Mutating a nanobody against SsgA

The target was the sporulation protein SsgA from Amycolatopsis: MSEYVLPPSGPGGGAGYSTCSHPMDFAVLCVVNGRAEVRGHFSYDSRDPYTVRAFFAQGEDDFVEWVFGRDLLADGLLRPAGHGDIRIRPSSDDHALIVIELTSPFGTAVLAAPRQALEEFLACAAEIVPFGEEHRLLDWDSELERLLAGER

The starting nanobody, numbered sequentially along its chain, was: QVQLVESGGGLVQAGGSLRLSCAVSGRISGISAAGWFRQAPGKEREFVATIAWDVDIILYADSVKGRFTISRDTAKNMVFLQMNSLKIEDTALYYCAVLESSSGRRLRDLSAYDYWGQGTQVTVSS

A model of the two together, with the target as the first chain:
């Protein structure tokens, strides 16, 4: 536990915000040749407190970005969640795995992610912004902008 | 409004070096990735290099691998391209681009990027 990635306390593109990131390896399900590891990265930025960013390797020399709700990810660790392009659920075959389905105009990718890595990532994000308190960051930013602009 | 301003272009002899800079300004909630693209006269804009902001992902076009190095300074919202061993075929208008947020888009694809600079000219002579 003490060895996993903690929230960075240093600079991250501007004063007054914090980020978490977590690399992980995924198994690609529904792969014909059976060789199916995909490198990925999850990222959370307190300036966009409701969402997470994920990067999944595509081929040998590219990554695809996906953006989805932090609550969606958290819910998907416990039960099936999502209704559209992103669906997340516990694996029925292996409790240590979380299934992530990603749908685009080019097809659907199905990935299995390590539960523990996703839990570590979400714990890091929750230390920055607790679940249910996301609105406080957006309200503060909006109020500051209004005060600086002088509008009311 | 997000604005990108490139600098560091110029005329250089083949085999020489240049360092391009891109300053990202304006209200931006988070940069997911920043990259460099280039366009030679009469050709389509093409991928050169991209770097993710908060994770360890760096991608290069095969034609520049080993010669160009992309980097960023997240505290200053800056992106850089060190170009070494320049060739005549590297002559192009070089654009900085930023991906703020998009799903299902590839980091090498021009259509993934939301904001673009005006470009800085790099001319390599023999």
């Amino acid at each position: 536990m003490s060895e996993y990635v903690l929230p960075p306390s240093g600079p991250g593109g501007g004063a007054g915000y914090s980020t978490c990131s977590h690399p992980m390896d995924f198994a690609v399900l529904c792969v014909v040749n059976g060789r199916a590891e995909v490198r990925g990265h999850f990222s959370y930025d307190s300036r966009d407190p409701y969402t997470v960013r994920a990067f999944f390797a595509q081929g040998e020399d590219d990554f695809v970005e996906w953006v989805f709700g932090r609550d969606l990810l958290a819910d998907g660790l416990l039960r099936p969640a999502g209704h559209g392009d992103i669906r997340i659920r516990p694996s029925s075959d292996d409790h240590a795995l979380i299934v992530i389905e990603l749908t685009s105009p080019f097809g659907t990718a199905v990935l299995a992610a390590p539960r523990q890595a996703l839990e570590e990532f979400l714990a890091c994000a929750a230390e920055i912004v607790p679940f249910g308190e996301e609105h406080r960051l957006l309200d503060w930013d909006s109020e500051l902008e209004r005060l600086l602009a002088g509008e009311r | 409004q997000v604005q990108l301003v490139e600098s560091g272009g110029g005329l250089v002899q083949a085999g020489g070096s240049l360092r391009l800079s891109c300053a990202v300004s304006g209200r931006i909630s988070g940069i997911s990735a920043a990259g460099w693209f280039r366009q030679a006269p009469g050709k389509e804009r093409e991928f050169v290099a991209t770097i993710a902001w908060d994770v360890d992902i760096i991608l290069y076009a095969d034609s520049v691998k080993g010669r160009f190095t992309i980097s960023r300074d997240t505290a200053k919202n800056m992106v850089f391209l060190q170009m070494n061993s320049l060739k005549i075929e590297d002559t192009a208008l070089y654009y900085c681009a930023v991906l703020e947020s998009s799903s299902g888009r590839r980091l090498r694809d021009l259509s993934a990027y939301d904001y673009w600079g005006q470009g800085t000219q790099v001319t390599v002579s023999s």

All structures and outcomes here come from computed predictions, not from measurements.

Trial 1 combined G30M in CDR1, I57M in CDR2 and G104I in CDR3. The binder's G30 had only grazed the target, I57 had packed against target H41, F55 and F63, and G104 had made a backbone hydrogen bond with the backbone of target E65. The variant was predicted to bind far less tightly than the starting design. It had no reliable pose, so its contacts could not be read. Replacing glycines with bulky residues may have crowded or reshaped the loops, but no single mutation could be blamed.

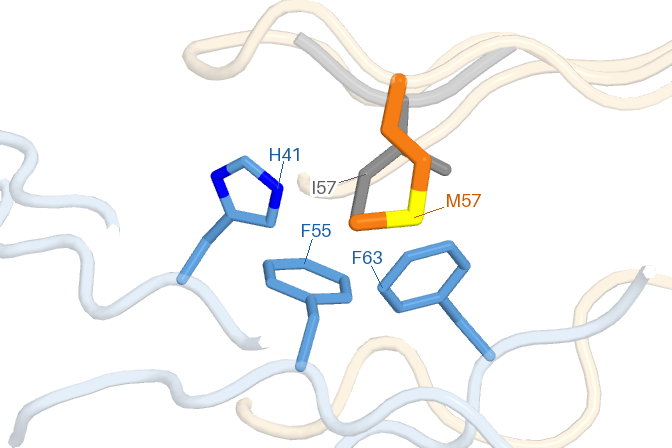
I57M laid onto the earlier pose, with the old side chain gray, the new one orange, and target H41, F55 and F63 blue. Throughout, dashed lines are the polar contacts of just the one model drawn; the text counts only contacts that most of the models share.

Trial 2 made S29D, S103A and G104T. The backbone of S29, in CDR1, had hydrogen-bonded to target R47. In CDR3, S103 had rested on target W66 and hydrogen-bonded to the backbone of V67, while G104 paired with target E65. This form of the binder had a much looser modelled grip and no dependable pose. Alanine lacks serine's hydroxyl, and β-branched threonine restricts the backbone, so either might have contributed.

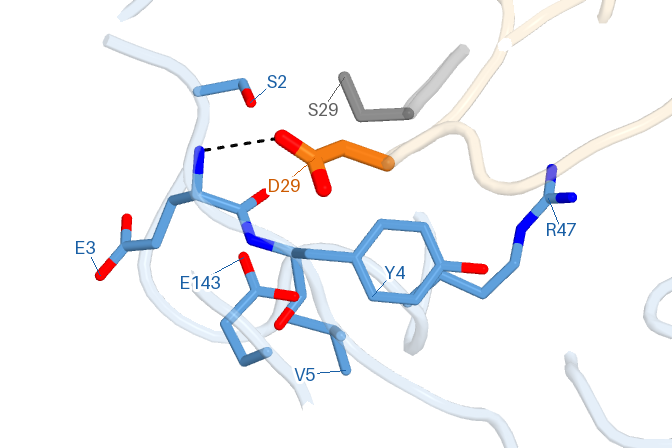
S29D with target R47, E3 and E143 among the residues drawn.

Trial 3 tried S103N alone, replacing the serine that touched target W66 and V67. The sequence containing it bound more loosely in the prediction. Asparagine kept those contacts, but binder E100 lost its backbone hydrogen bond to target R53. The longer side chain probably fitted only by shifting the nearby loop.

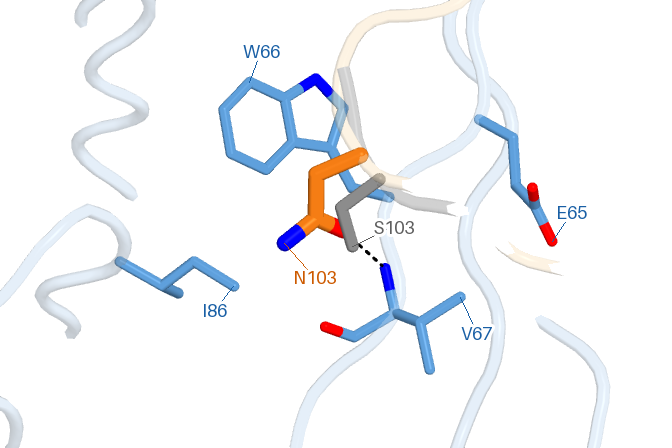
S103N with target E65, W66, V67 and I86.

Trial 4 made S101A in CDR3, where the serine had merely brushed target E65 and V67. Expected binding was stronger than the starting design's, and this became the best design so far. A101 packed against target R53. CDR1 also gained contacts: S29 rested on target R47, S32 rested on F55, and the backbone of I31 hydrogen-bonded to R53, which E100 no longer did. A methyl group likely suited the hydrocarbon stem of the arginine better than a hydroxyl with no partner.

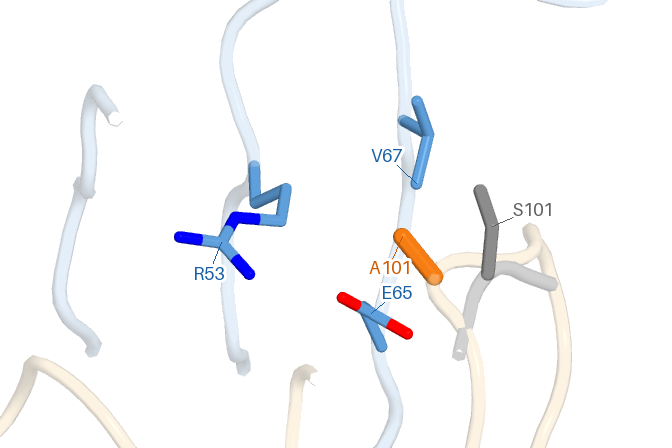
S101A with target R53, E65 and V67.

Trial 5 added G104D, R106W and R108W, all in CDR3. G104 had paired with the target's E65 backbone. R106 had lain against target Q58 and formed a salt bridge with target D62, and R108 had packed and hydrogen-bonded at target D61 and D62. Computed binding was far weaker than for the best design so far, with no trustworthy pose. Removing positive charges and adding a negative one beside this acidic stretch was a plausible cause, as was the bulk of tryptophan.

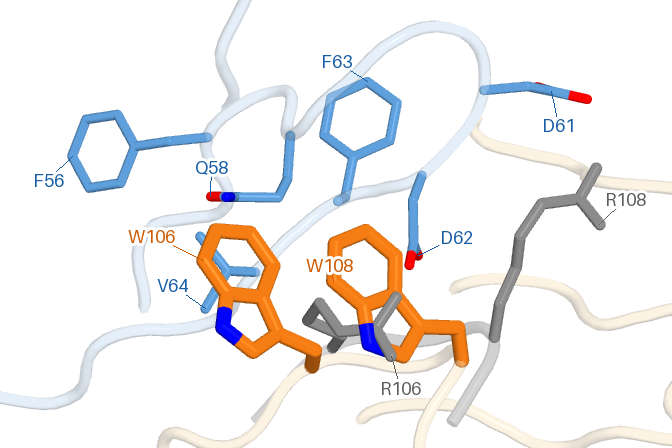
R108W and R106W laid onto the earlier pose, near target Q58, D61 and D62.

Trial 6 made S102I in CDR3, where the serine's backbone had hydrogen-bonded to target E65. The variant's predicted grip was looser than before. Isoleucine only skimmed target E65 and V67, the hydrogen bond disappeared, and binder V55 lost contact with target S43. The branched side chain may have turned the backbone away from its partner while finding little to pack on.

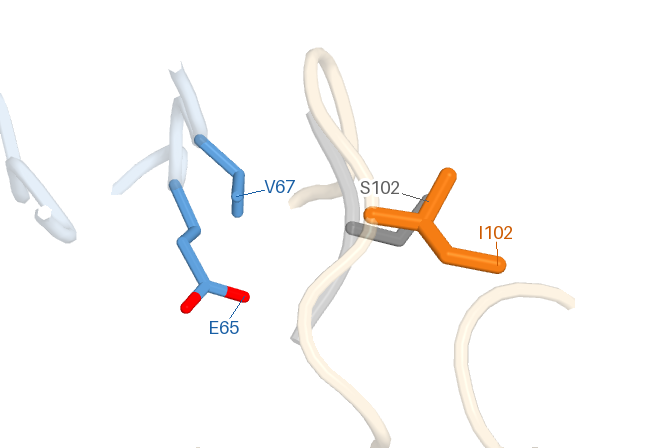
S102I with target E65 and V67.

Trial 7 made R105D in CDR3. The arginine had joined the target through a backbone-to-backbone hydrogen bond with E65. The variant was expected to bind far less tightly than the best design so far, and no pose was convincing. Aspartate offers the same backbone groups, so the likelier problem was charge repulsion from target E65 and the acids nearby. A residue that bonds through its backbone is not necessarily free to vary.

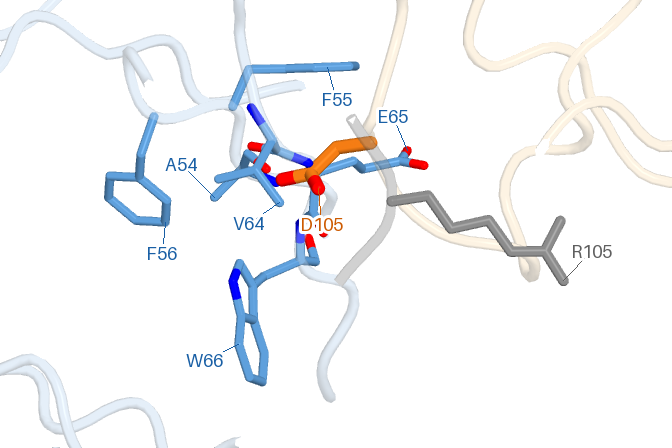
R105D laid onto the earlier pose, near target V64, E65 and W66.

Trial 8 made S32G in CDR1, where the serine had packed on target F55 and hydrogen-bonded to E65. The glycine form gripped less tightly in the model. G32 hardly reached either residue, and although binder A52 now touched target F55, S29 lost its packing on R47. The serine's small polar side chain had probably helped anchor CDR1.

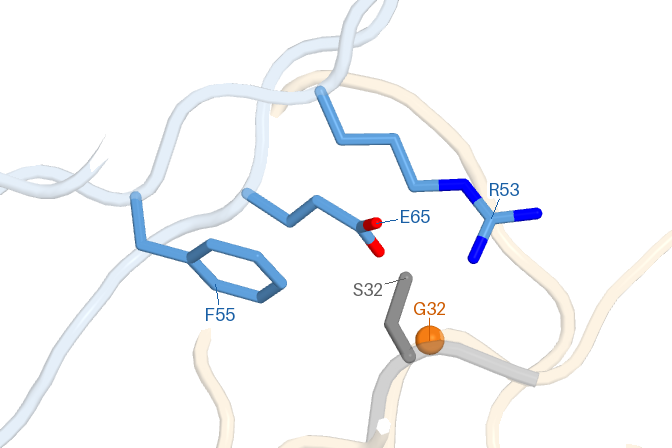
S32G with target R53, F55 and E65.

Trial 9 returned to S103N, now alongside A101. The serine had still been touching target W66 and hydrogen-bonding to the V67 backbone. This sequence was predicted to bind much more loosely than the best design so far. Asparagine again preserved the local contacts, but binder A101 came away from target R53. In both backgrounds, then, the larger residue appeared to disturb how the preceding stretch of CDR3 met R53.

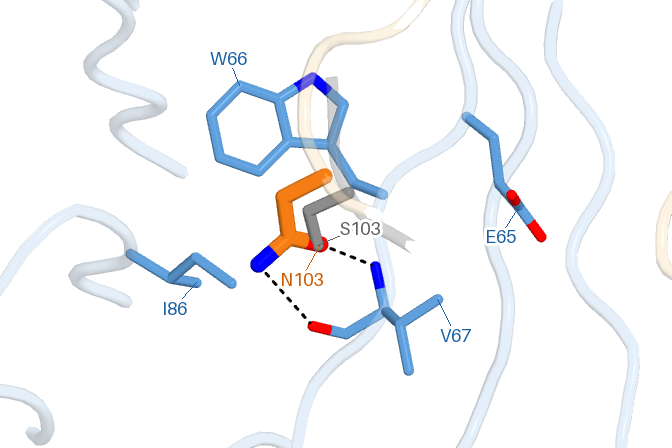
S103N in the A101 background, with target E65, W66, V67 and I86.

Trial 10 made A101H, replacing the alanine that rested on target R53. Expected binding was weaker than that of the best design so far. Histidine packed on R53 and added a hydrogen bond to it, yet binder S29 and S32 lost their packing on target R47 and F55. The ring may have displaced CDR1, costing more than the new bond was worth.

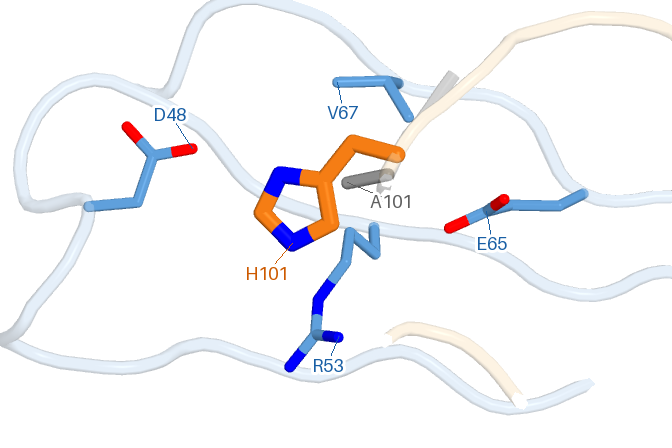
A101H with target D48, R53, E65 and V67.

Trial 11 made S103P, at the serine that met target W66 and the V67 backbone. The computed result was far weaker binding. Proline still touched W66 but made no hydrogen bond to V67. Binder I31 and A101 also lost their contacts with target R53, and V55 left target S43. With neither a hydroxyl nor a backbone NH, and with a rigid ring, proline probably could not hold the loop as serine had.

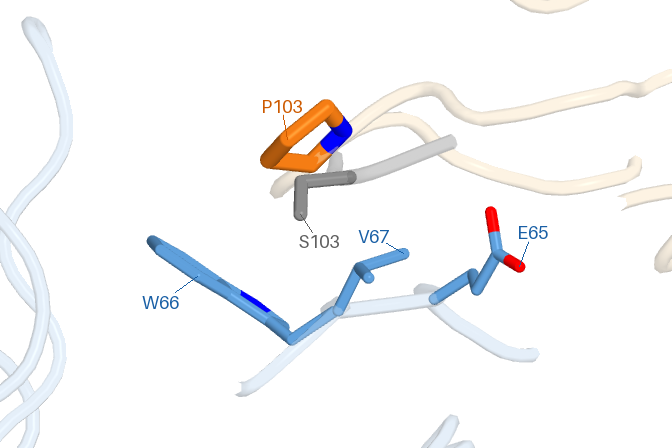
S103P with target E65, W66 and V67.

Trial 12 combined S29P, S32A and R106E. S29 had packed on target R47, S32 had contacted target F55 and E65, and R106 had touched target Q58 and formed a salt bridge with target D62. The modelled grip was far looser than before, with no credible pose. A glutamate facing target D62 and the loss of the S32 hydroxyl were both reasonable suspects, though the trial could not separate them from the proline.

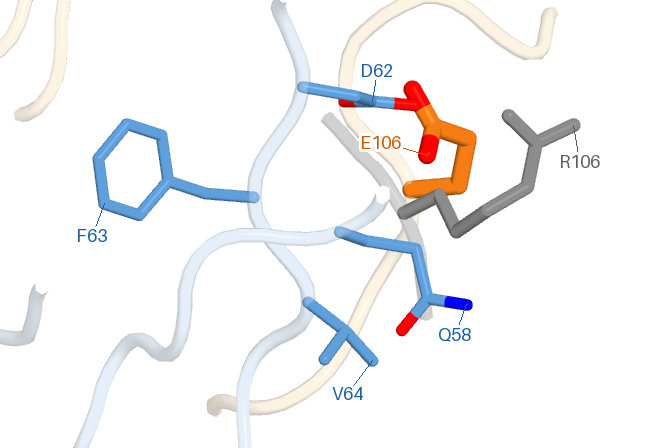
R106E laid onto the earlier pose, near target Q58, D62, F63 and V64.

Trial 13 made I57V in CDR2 with E100T and S102L in CDR3. I57 had packed on target H41, F55 and F63, E100 had only brushed target E65, and the S102 backbone had hydrogen-bonded to E65. The variant was predicted to bind far less tightly than the best design so far. The shorter valine no longer reached target F55, T100 just grazed R53, and L102 lost the bond to E65. CDR1 gave up contacts with target R47, R53 and F55, while new ones appeared elsewhere, including a hydrogen bond from binder T74 to target Y17. Leucine's behavior echoed isoleucine's in trial 6, suggesting that position 102 disfavored large hydrophobic residues, though the other mutations may have added to the loss.

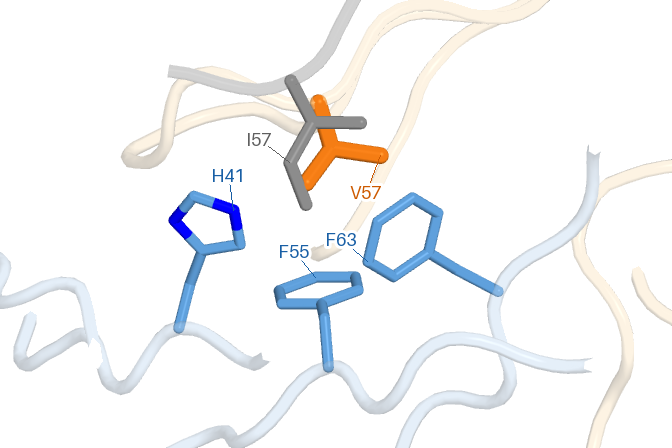
I57V with target H41, F55 and F63.

Trial 14 made S29A, L99N and R106S. S29 had rested on target R47, L99 in CDR3 had scarcely touched target E65, and R106 had met target Q58 and D62. This form gripped about as tightly in the prediction, and the best design so far stayed unchanged. A29 and N99 behaved much like the residues they replaced, S106 hydrogen-bonded to target D62, and binder A101 gained packing on target V67. The salt bridge from position 106 therefore seemed dispensable, at least in this combination.

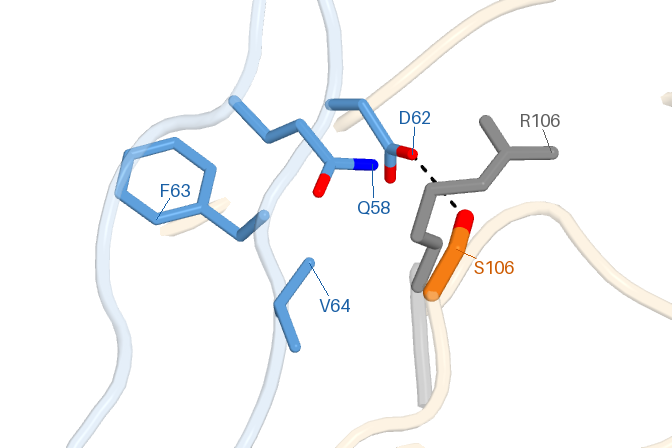
R106S with target Q58, D62, F63 and V64.

Trial 15 made D54N in CDR2 with S102G and G104N in CDR3. D54 had packed on target T19 and formed a salt bridge with R53, but also sat near the like-charged target D45. S102 and G104 had each hydrogen-bonded to target E65 through the backbone. The sequence bound more tightly in the prediction and became the best design so far. N54 stayed on T19, shedding both the salt bridge and the repulsion. G102 and N104 kept the bonds to E65, and N104 added packing on target W66. Binder L99 now packed on target E65 and E100 regained its bond to R53, while the contacts of S29, I31 and V55 with target R47, R53 and S43, respectively, were lost. Relief of repulsion, a more flexible loop and the new packing could each have helped, but none was tested alone.

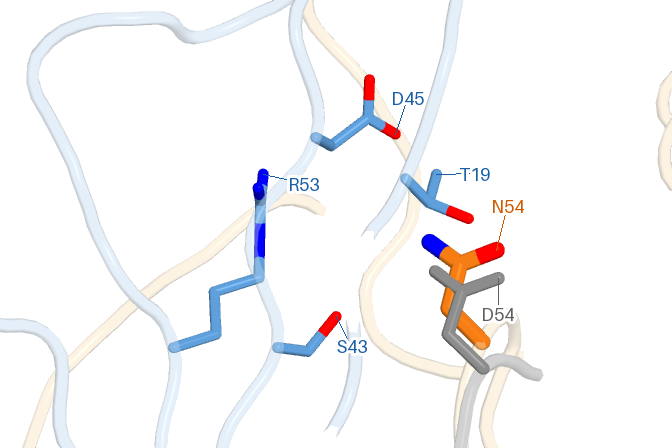
D54N with target T19, S43, D45 and R53.

The best design overall came from trial 15 and carried D54N, S101A, S102G and G104N. It had a confidently modelled interface and was predicted to bind far better than the start.

Its sequence was: QVQLVESGGGLVQAGGSLRLSCAVSGRISGISAAGWFRQAPGKEREFVATIAWNVDIILYADSVKGRFTISRDTAKNMVFLQMNSLKIEDTALYYCAVLEAGSNRRLRDLSAYDYWGQGTQVTVSS

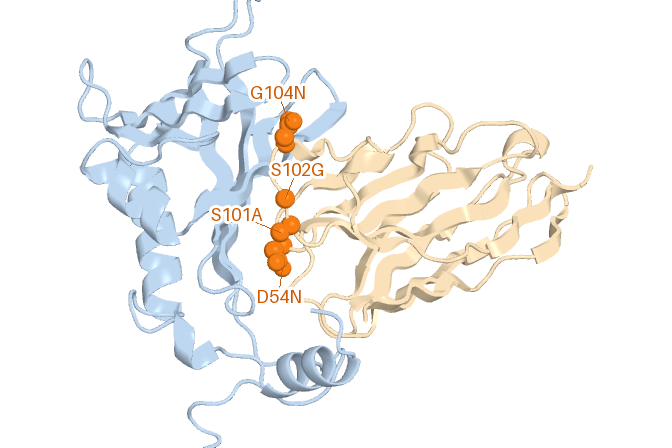
The final complex, with the target pale blue, the binder pale orange and the side chains that differ from the start as orange spheres.

The predictions favor a binder whose CDR3 lies along the target strand from D61 to V67, with backbone hydrogen bonds from binder positions 102, 104 and 105 to target E65, and from 107 to target F63. They favor small residues just before this pairing: alanine at 101 over serine or histidine, glycine or serine at 102 over large hydrophobics, and serine at 103 over asparagine or proline. Position 104 accepted glycine or asparagine, while isoleucine, threonine and aspartate appeared only in combinations that fared poorly.

Away from the strand pairing, the predictions favor the hydroxyl of binder S32 near target E65, and hydrophobic V55, I57 and L107 over the target's H41, F55 and F63 patch, although V55 and L107 were never varied. Neutral asparagine at binder 54 appears compatible with nearby target D45. Against the target's acidic D61, D62 and E65, the favored designs kept binder R105, R108 and the framework's K65, while 106 tolerated serine. The main things to avoid appear to be negative charge at binder positions 104 to 106, especially 105, and bulk at 101 to 103, where even a residue that keeps its own contacts can loosen its neighbors'.